A tryptophan sits on a loop of our target, a YdhG-like domain-containing protein from Bacillota, and a 71-residue minibinder gathers side chains around it. None of these binders has been made or tested, so every structure and binding effect here is a prediction.

The target reads: MVKTTYRTIQDYVQGCDEEYRGRIQDILSICRELVPDAEEKISWGLPTFLYHGYLVQVGQCKGYIGFYPGDDAIREFQEELASYKCTKTAIHLPLHEKLPLALIRRILIFCKEYNETHD

The starting binder reads: QSAIEKLKKILEELIKKSGGDPPVLEDYKETIETKEDAKYILEELIYFVSYNPDDYEEFFKRLEEIKKELQ

Folding the sequences together gives this model.
């Protein structure tokens, strides 16, 4: 990935390595579909969505896509995430595996609804 | 103290300074196991700190020193 300051999510995506770009774009598209009113920005170098507070981050890492729905979402979905490497705040989506788009969608719906009720 | 331990300490300080809001920083801290992990994450941090100098200038020199240790 070219090391530079990205000002927009679109610029970030253009700077991604080719094998990451489509996968990140798929996740971004789901975020925009489910939460069209979310504020988009770059925070700590990553695409970030805000909707009644922090919603999600996503970005290119070394050999995986980092998906950052936060610790509440990871705890809620821990059984369904059993086959993925997770940290307290992140799900590591291996680069050369099929994205679990249905699961990602369900996680984002949870995050959206959580923020709407805990604002 | 090793370069990895120094980097994790800086990550702890960054997380505390930001109020625990940047989920990617907690992930970085938990993910570092090897010198290669540290090199990758270090470059991400130096890059980001350079973008936000008013809040994070004090970390820049420490990160650059760790970068020299890892070379």
């Amino acid at each position: 990935m070219v090391k530079t300051t990205y000002r927009t999510i679109q610029d970030y995506v253009q700077g991604c390595d080719e094998e990451y770009r489509g996968r990140i774009q798929d996740i971004l598209s789901i975020c925009r579909e489910l939460v069209p009113d979310a504020e988009e920005k770059i925070s700590w170098g990553l695409p970030t969505f805000l909707y009644h507070g922090y919603l999600v981050q996503v970005g290119q890492c070394k050999g995986y896509i980092g998906f950052y729905p936060g610790d509440d979402a990871i705890r809620e979905f821990q059984e369904e995430l059993a086959s993925y490497k997770c940290t307290k705040t992140a799900i590591h989506l291996p680069l050369h595996e099929k994205l679990p788009l249905a699961l990602i969608r369900r996680i984002l719906i949870f995050c959206k609804e959580y923020n709407e009720t805990h604002d | 103290q090793s370069a990895i331990e120094k980097l994790k300490k800086i990550l702890e300080e960054l997380i505390k300074k930001s109020g625990g809001d940047p989920p990617v920083l907690e992930d970085y801290k938990e993910t570092i196991e090897t010198k290669e992990d540290a090199k990758y994450i270090l470059e991400e941090l130096i890059y980001f700190v350079s973008y936000n100098p008013d809040d994070y200038e004090e970390f820049f020199k420490r990160l650059e020193e760790i970068k020299k240790e890892l070379q």

That tryptophan is the target's W44. Binder helix 2 lies against the target's Y68 and T87 to H92, while helix 3 reaches the target's N-terminal segment and K62.

What happens if we change the binder's D to K at position 27? This is expected to hurt badly. D27, in helix 2, hydrogen-bonds to the target's Y68, T87 and H92; with lysine, no reliable bound structure emerges. A long, positive side chain probably cannot replace a compact acceptor among these polar groups.

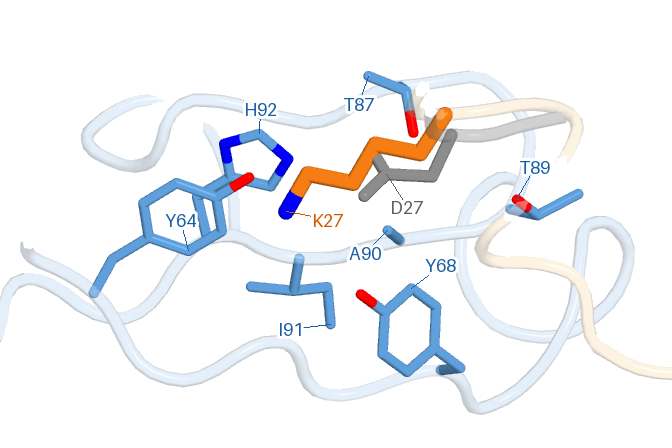
D to K at position 27, overlaid on the earlier pose near target Y68, T87 and H92, with the old side chain gray, the new orange and the target blue. Each close-up shows one of several predicted models, with close polar atoms joined by dashes; a bond that most other predictions lack is treated as absent in the text.

How about V to G at position 24 with Y to S at position 47? The pair is expected to hurt greatly. Binder V24 rested on target L46 and Y68, and Y47 hydrogen-bonded to the target backbone from T4 to Y6. Both side chains shrink and the docking becomes uncertain, but we cannot apportion the blame.

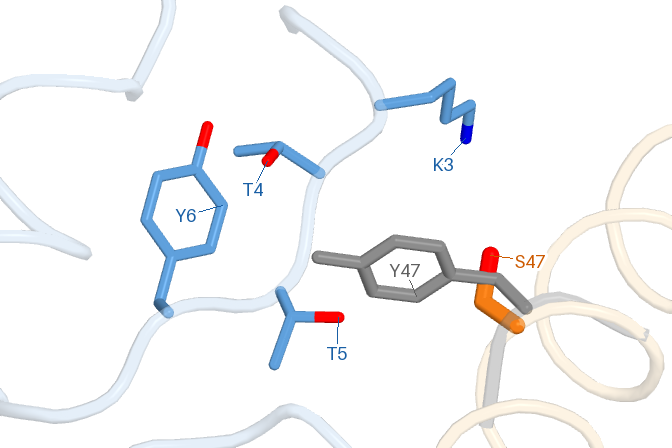
Y to S at position 47, overlaid on the earlier pose beside target K3 to Y6.

Does L to A at position 25 matter? Little difference is expected. Alanine in helix 2 still touches target W44, and binder L11, I15 and V24 now join it, perhaps compensating for the lost bulk.

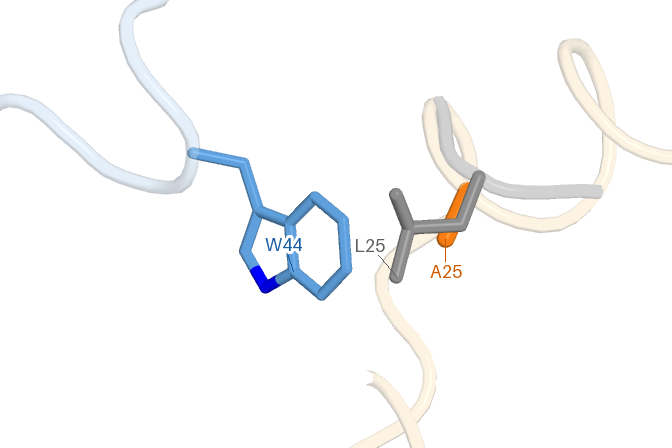
L to A at position 25, beside target W44.

What of D to K at position 27 with Y to N at position 56? A large loss of binding is expected. Binder Y56, in helix 4, lay against target W44, but now no placement is trustworthy. The lysine did that alone, so we learn little about the asparagine.

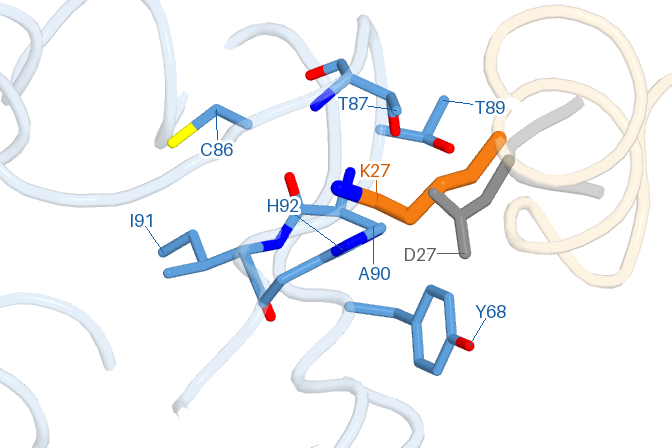
D to K at position 27, overlaid on the earlier pose near target Y68, T87 and H92.

And P to I at position 22 with F to M at position 48? Together they are expected to help greatly, giving the best design so far. The loop isoleucine and helix 3 methionine touch target W44, as their predecessors did. Binder Y47 loses its hydrogen bond to target T4, but binder Y51 gains contact with target I42 and Y6, bonding to the latter's backbone. A better fit around the tryptophan may reseat helix 3, though neither change can claim the credit alone.

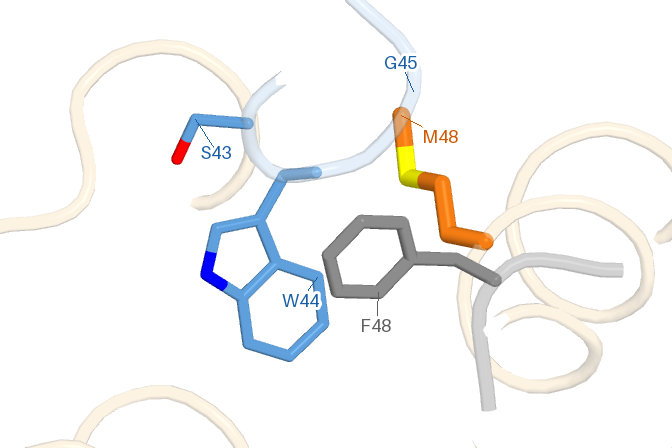
F to M at position 48, beside target S43, W44 and G45.

With both kept, what do L to R at position 14 and I to V at position 22 do? They are expected to hurt severely. Both positions still touch target W44, yet binder Y51 loses its packing on target Y6, I42 and G45. Charge in a hydrophobic cluster, a smaller side chain, or both may unsettle the fit.

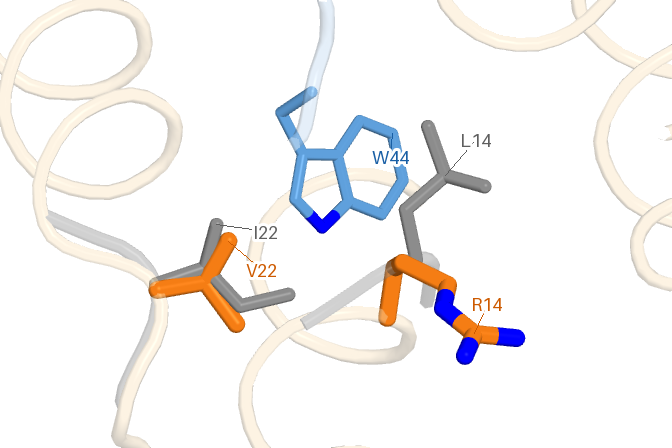
L to R at position 14 and I to V at position 22, around target W44.

Where does E to N at position 36 leave us? Predicted binding stays about level. In the best design so far, E36 of helix 3 forms a salt bridge with target K62; asparagine makes no lasting contact. The bridge apparently adds little, as is common near solvent.

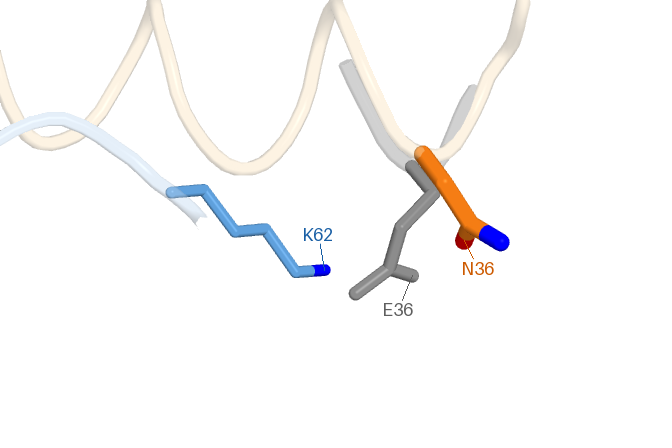
E to N at position 36, near target K62.

What about D to V at position 27? This is expected to hurt badly. Valine is compact but cannot make the aspartate's hydrogen bonds to target T87 and H92, and no dependable pose remains. Small size without polarity seems insufficient here.

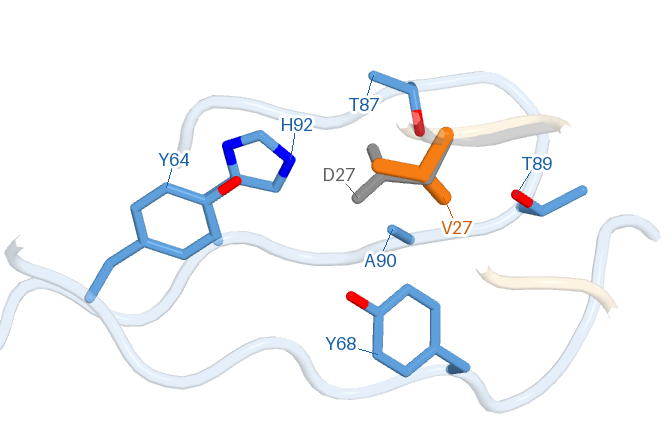
D to V at position 27, overlaid on the earlier pose near target Y68, T87 and H92.

How does P to I at position 23 fare? It is expected to hurt. Isoleucine keeps the proline's contacts with target Y54, Y68 and T89, including a backbone hydrogen bond. However, binder L14 and L25 leave target W44 as Y51 and N52 arrive. Proline's rigidity may hold the start of helix 2 in position.

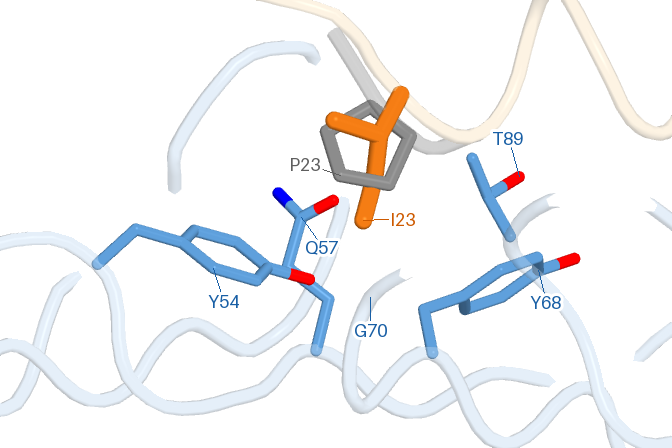
P to I at position 23, among target Y54, Y68 and T89.

What follows from Y to F at position 47? This is expected to hurt. Binder Y47 now hydrogen-bonds to the backbone of target G45. Phenylalanine stays against target T4 and Y6 and touches K3, but loses G45, suggesting that the hydroxyl matters.

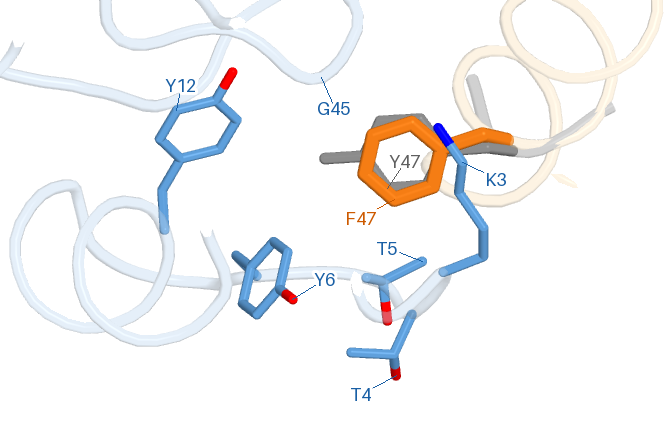
Y to F at position 47, near target T4, Y6 and G45.

Does E to Q at position 43 register? Essentially no effect is expected. Neither side chain at this helix 3 position holds a steady target contact, so the charge probably matters little.

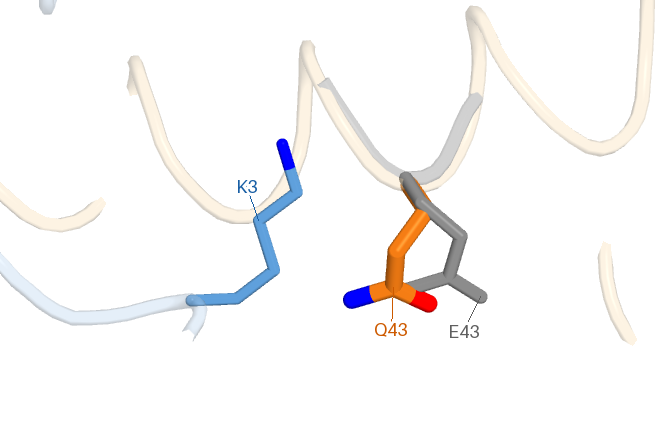
E to Q at position 43, near target K3.

And E to I at position 26? Binding is expected to stay much the same. Isoleucine in helix 2 keeps the contact with target T89 and, along with binder E30, adds packing on target K88. More contact need not mean a better design.

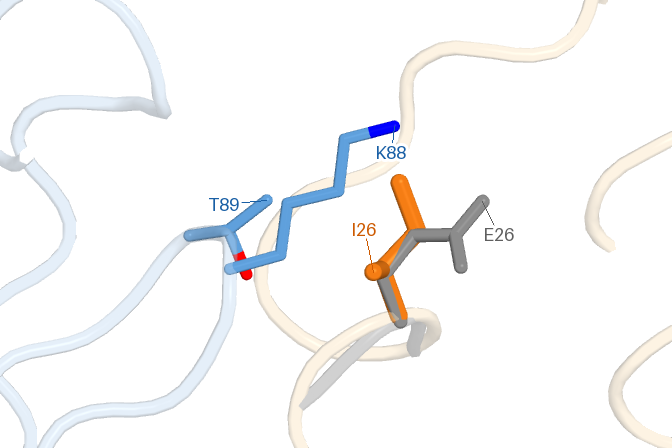
E to I at position 26, beside target K88 and T89.

What does Y to R at position 47 bring? It is expected to help, and is carried forward as the best design so far. Arginine gives up target Y6 but keeps T4 and the hydrogen bond to G45, while binder T31 gains contact with target H92. Given the phenylalanine result, a long hydrogen-bond donor seems more useful here than a ring.

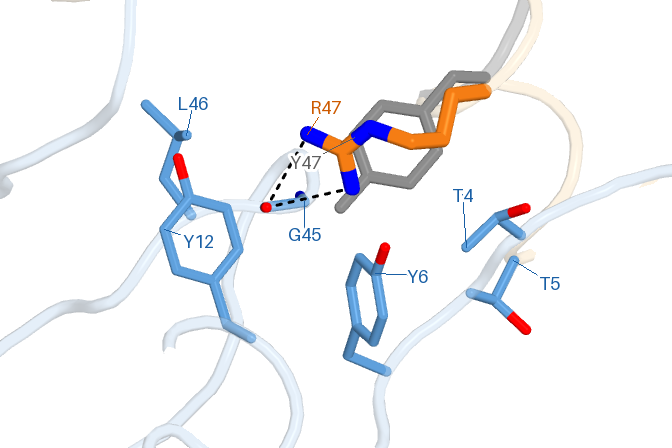
Y to R at position 47, near target T4, Y6 and G45.

Is E to D at position 36 consequential? No real shift is expected. The shorter acid only grazes target K62, and binder D37 takes up the salt bridge. As with asparagine, the glutamate appears dispensable.

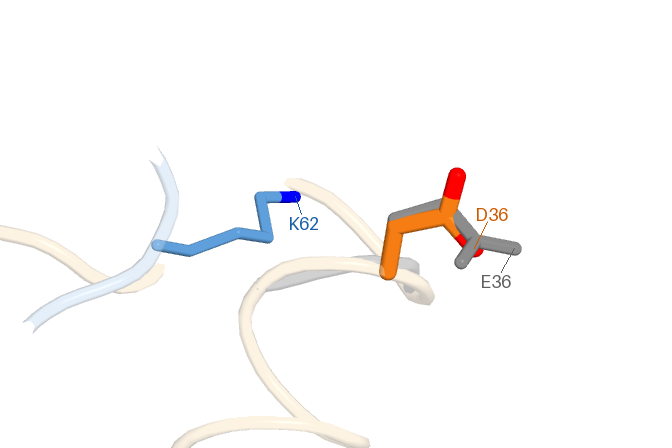
E to D at position 36, near target K62.

What about P to F at position 23 with E to M at position 44? These are expected to hurt greatly. Phenylalanine trades target Y68 for G70; binder I22 leaves target W44, and binder R47 loses target G45. New contacts from binder S18 and D21 do not make up for it. Binder position 44 makes no steady contact either way, so losing proline is the likelier cause, though unproven.

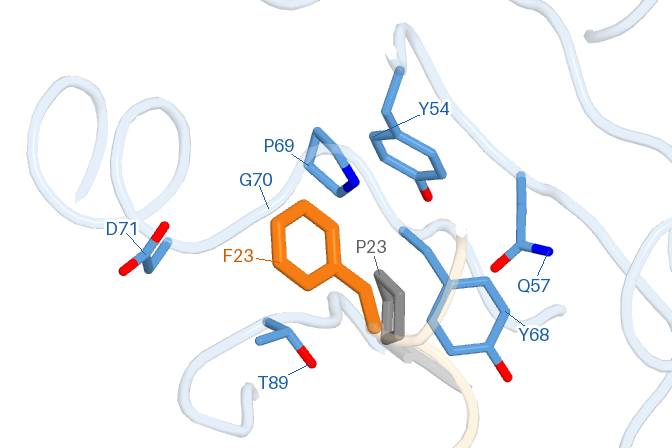
P to F at position 23, near target Y54, Y68, G70 and T89.

How does Y to M at position 51 turn out? It is expected to hurt substantially. Methionine in helix 3 keeps target T5 and I42 but loses G45 and Y6, hydrogen bond included. Binder R47 also lets go of target G45, and binder T31 of target H92. The tyrosine's ring and hydroxyl may brace this whole region.

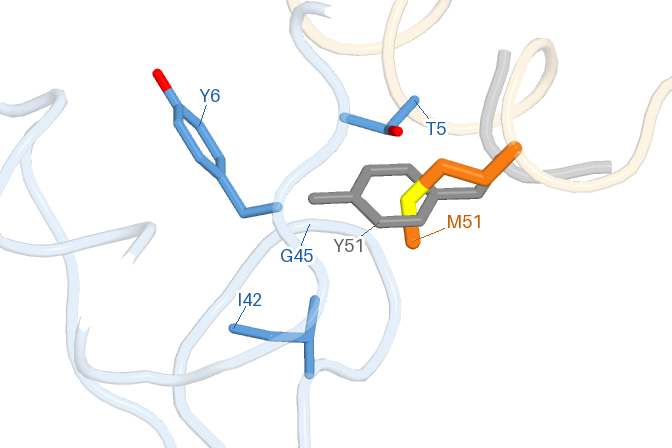
Y to M at position 51, among target T5, Y6, I42 and G45.

And E to D at position 36 with Y to F at position 56? The pair is expected to be roughly neutral. Aspartate again only brushes target K62, while phenylalanine preserves the contact with target W44, suggesting that this hydroxyl is unnecessary.

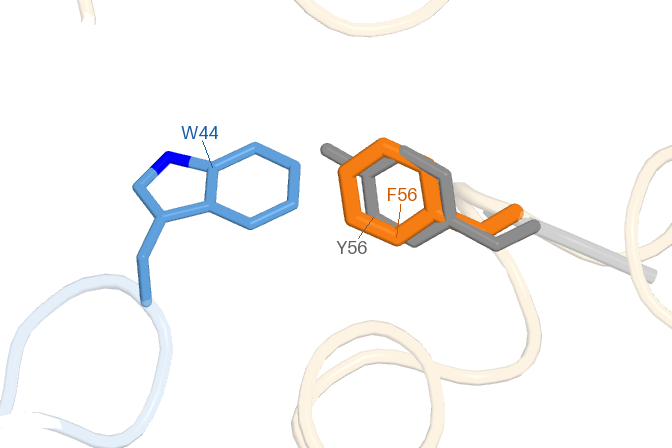
Y to F at position 56, beside target W44.

The best design overall carries P to I at position 22, Y to R at position 47 and F to M at position 48. It is predicted to bind far better than the start, with a confidently modelled interface.

Its sequence is: QSAIEKLKKILEELIKKSGGDIPVLEDYKETIETKEDAKYILEELIRMVSYNPDDYEEFFKRLEEIKKELQ

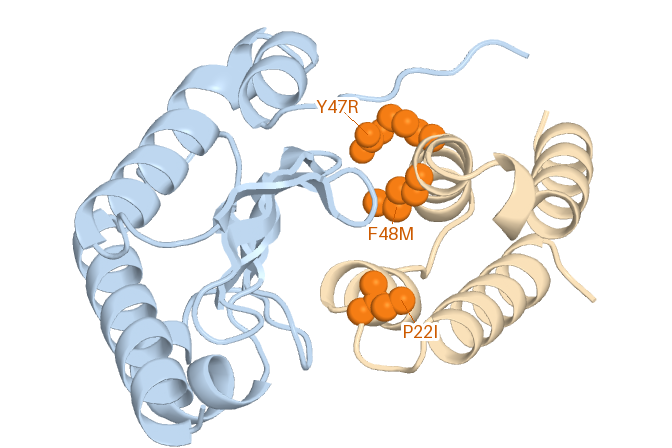
The final complex, with the target pale blue, the binder pale orange and the changed side chains as orange spheres.

What, then, does this target want? The predictions favor a hydrophobic surround for its W44, with binder I22 and M48 together, alongside L14 and an aromatic ring at 56. They favor binder D27 bonding to target T87 and H92, and binder P23 against target Y54, Y68 and T89. On helix 3, they favor tyrosine at 51, reaching the backbone of target Y6, and a long donor at 47, preferably arginine, for the backbone of target G45.

Binder positions 25, 26, 36 and 43 tolerate the changes tried. The predictions argue against lysine or valine at 27, replacing the proline at 23, and giving up the hydrogen bonds at 47 or 51. They also disfavor shrinking 24 and 47 together, or combining arginine at 14 with valine at 22.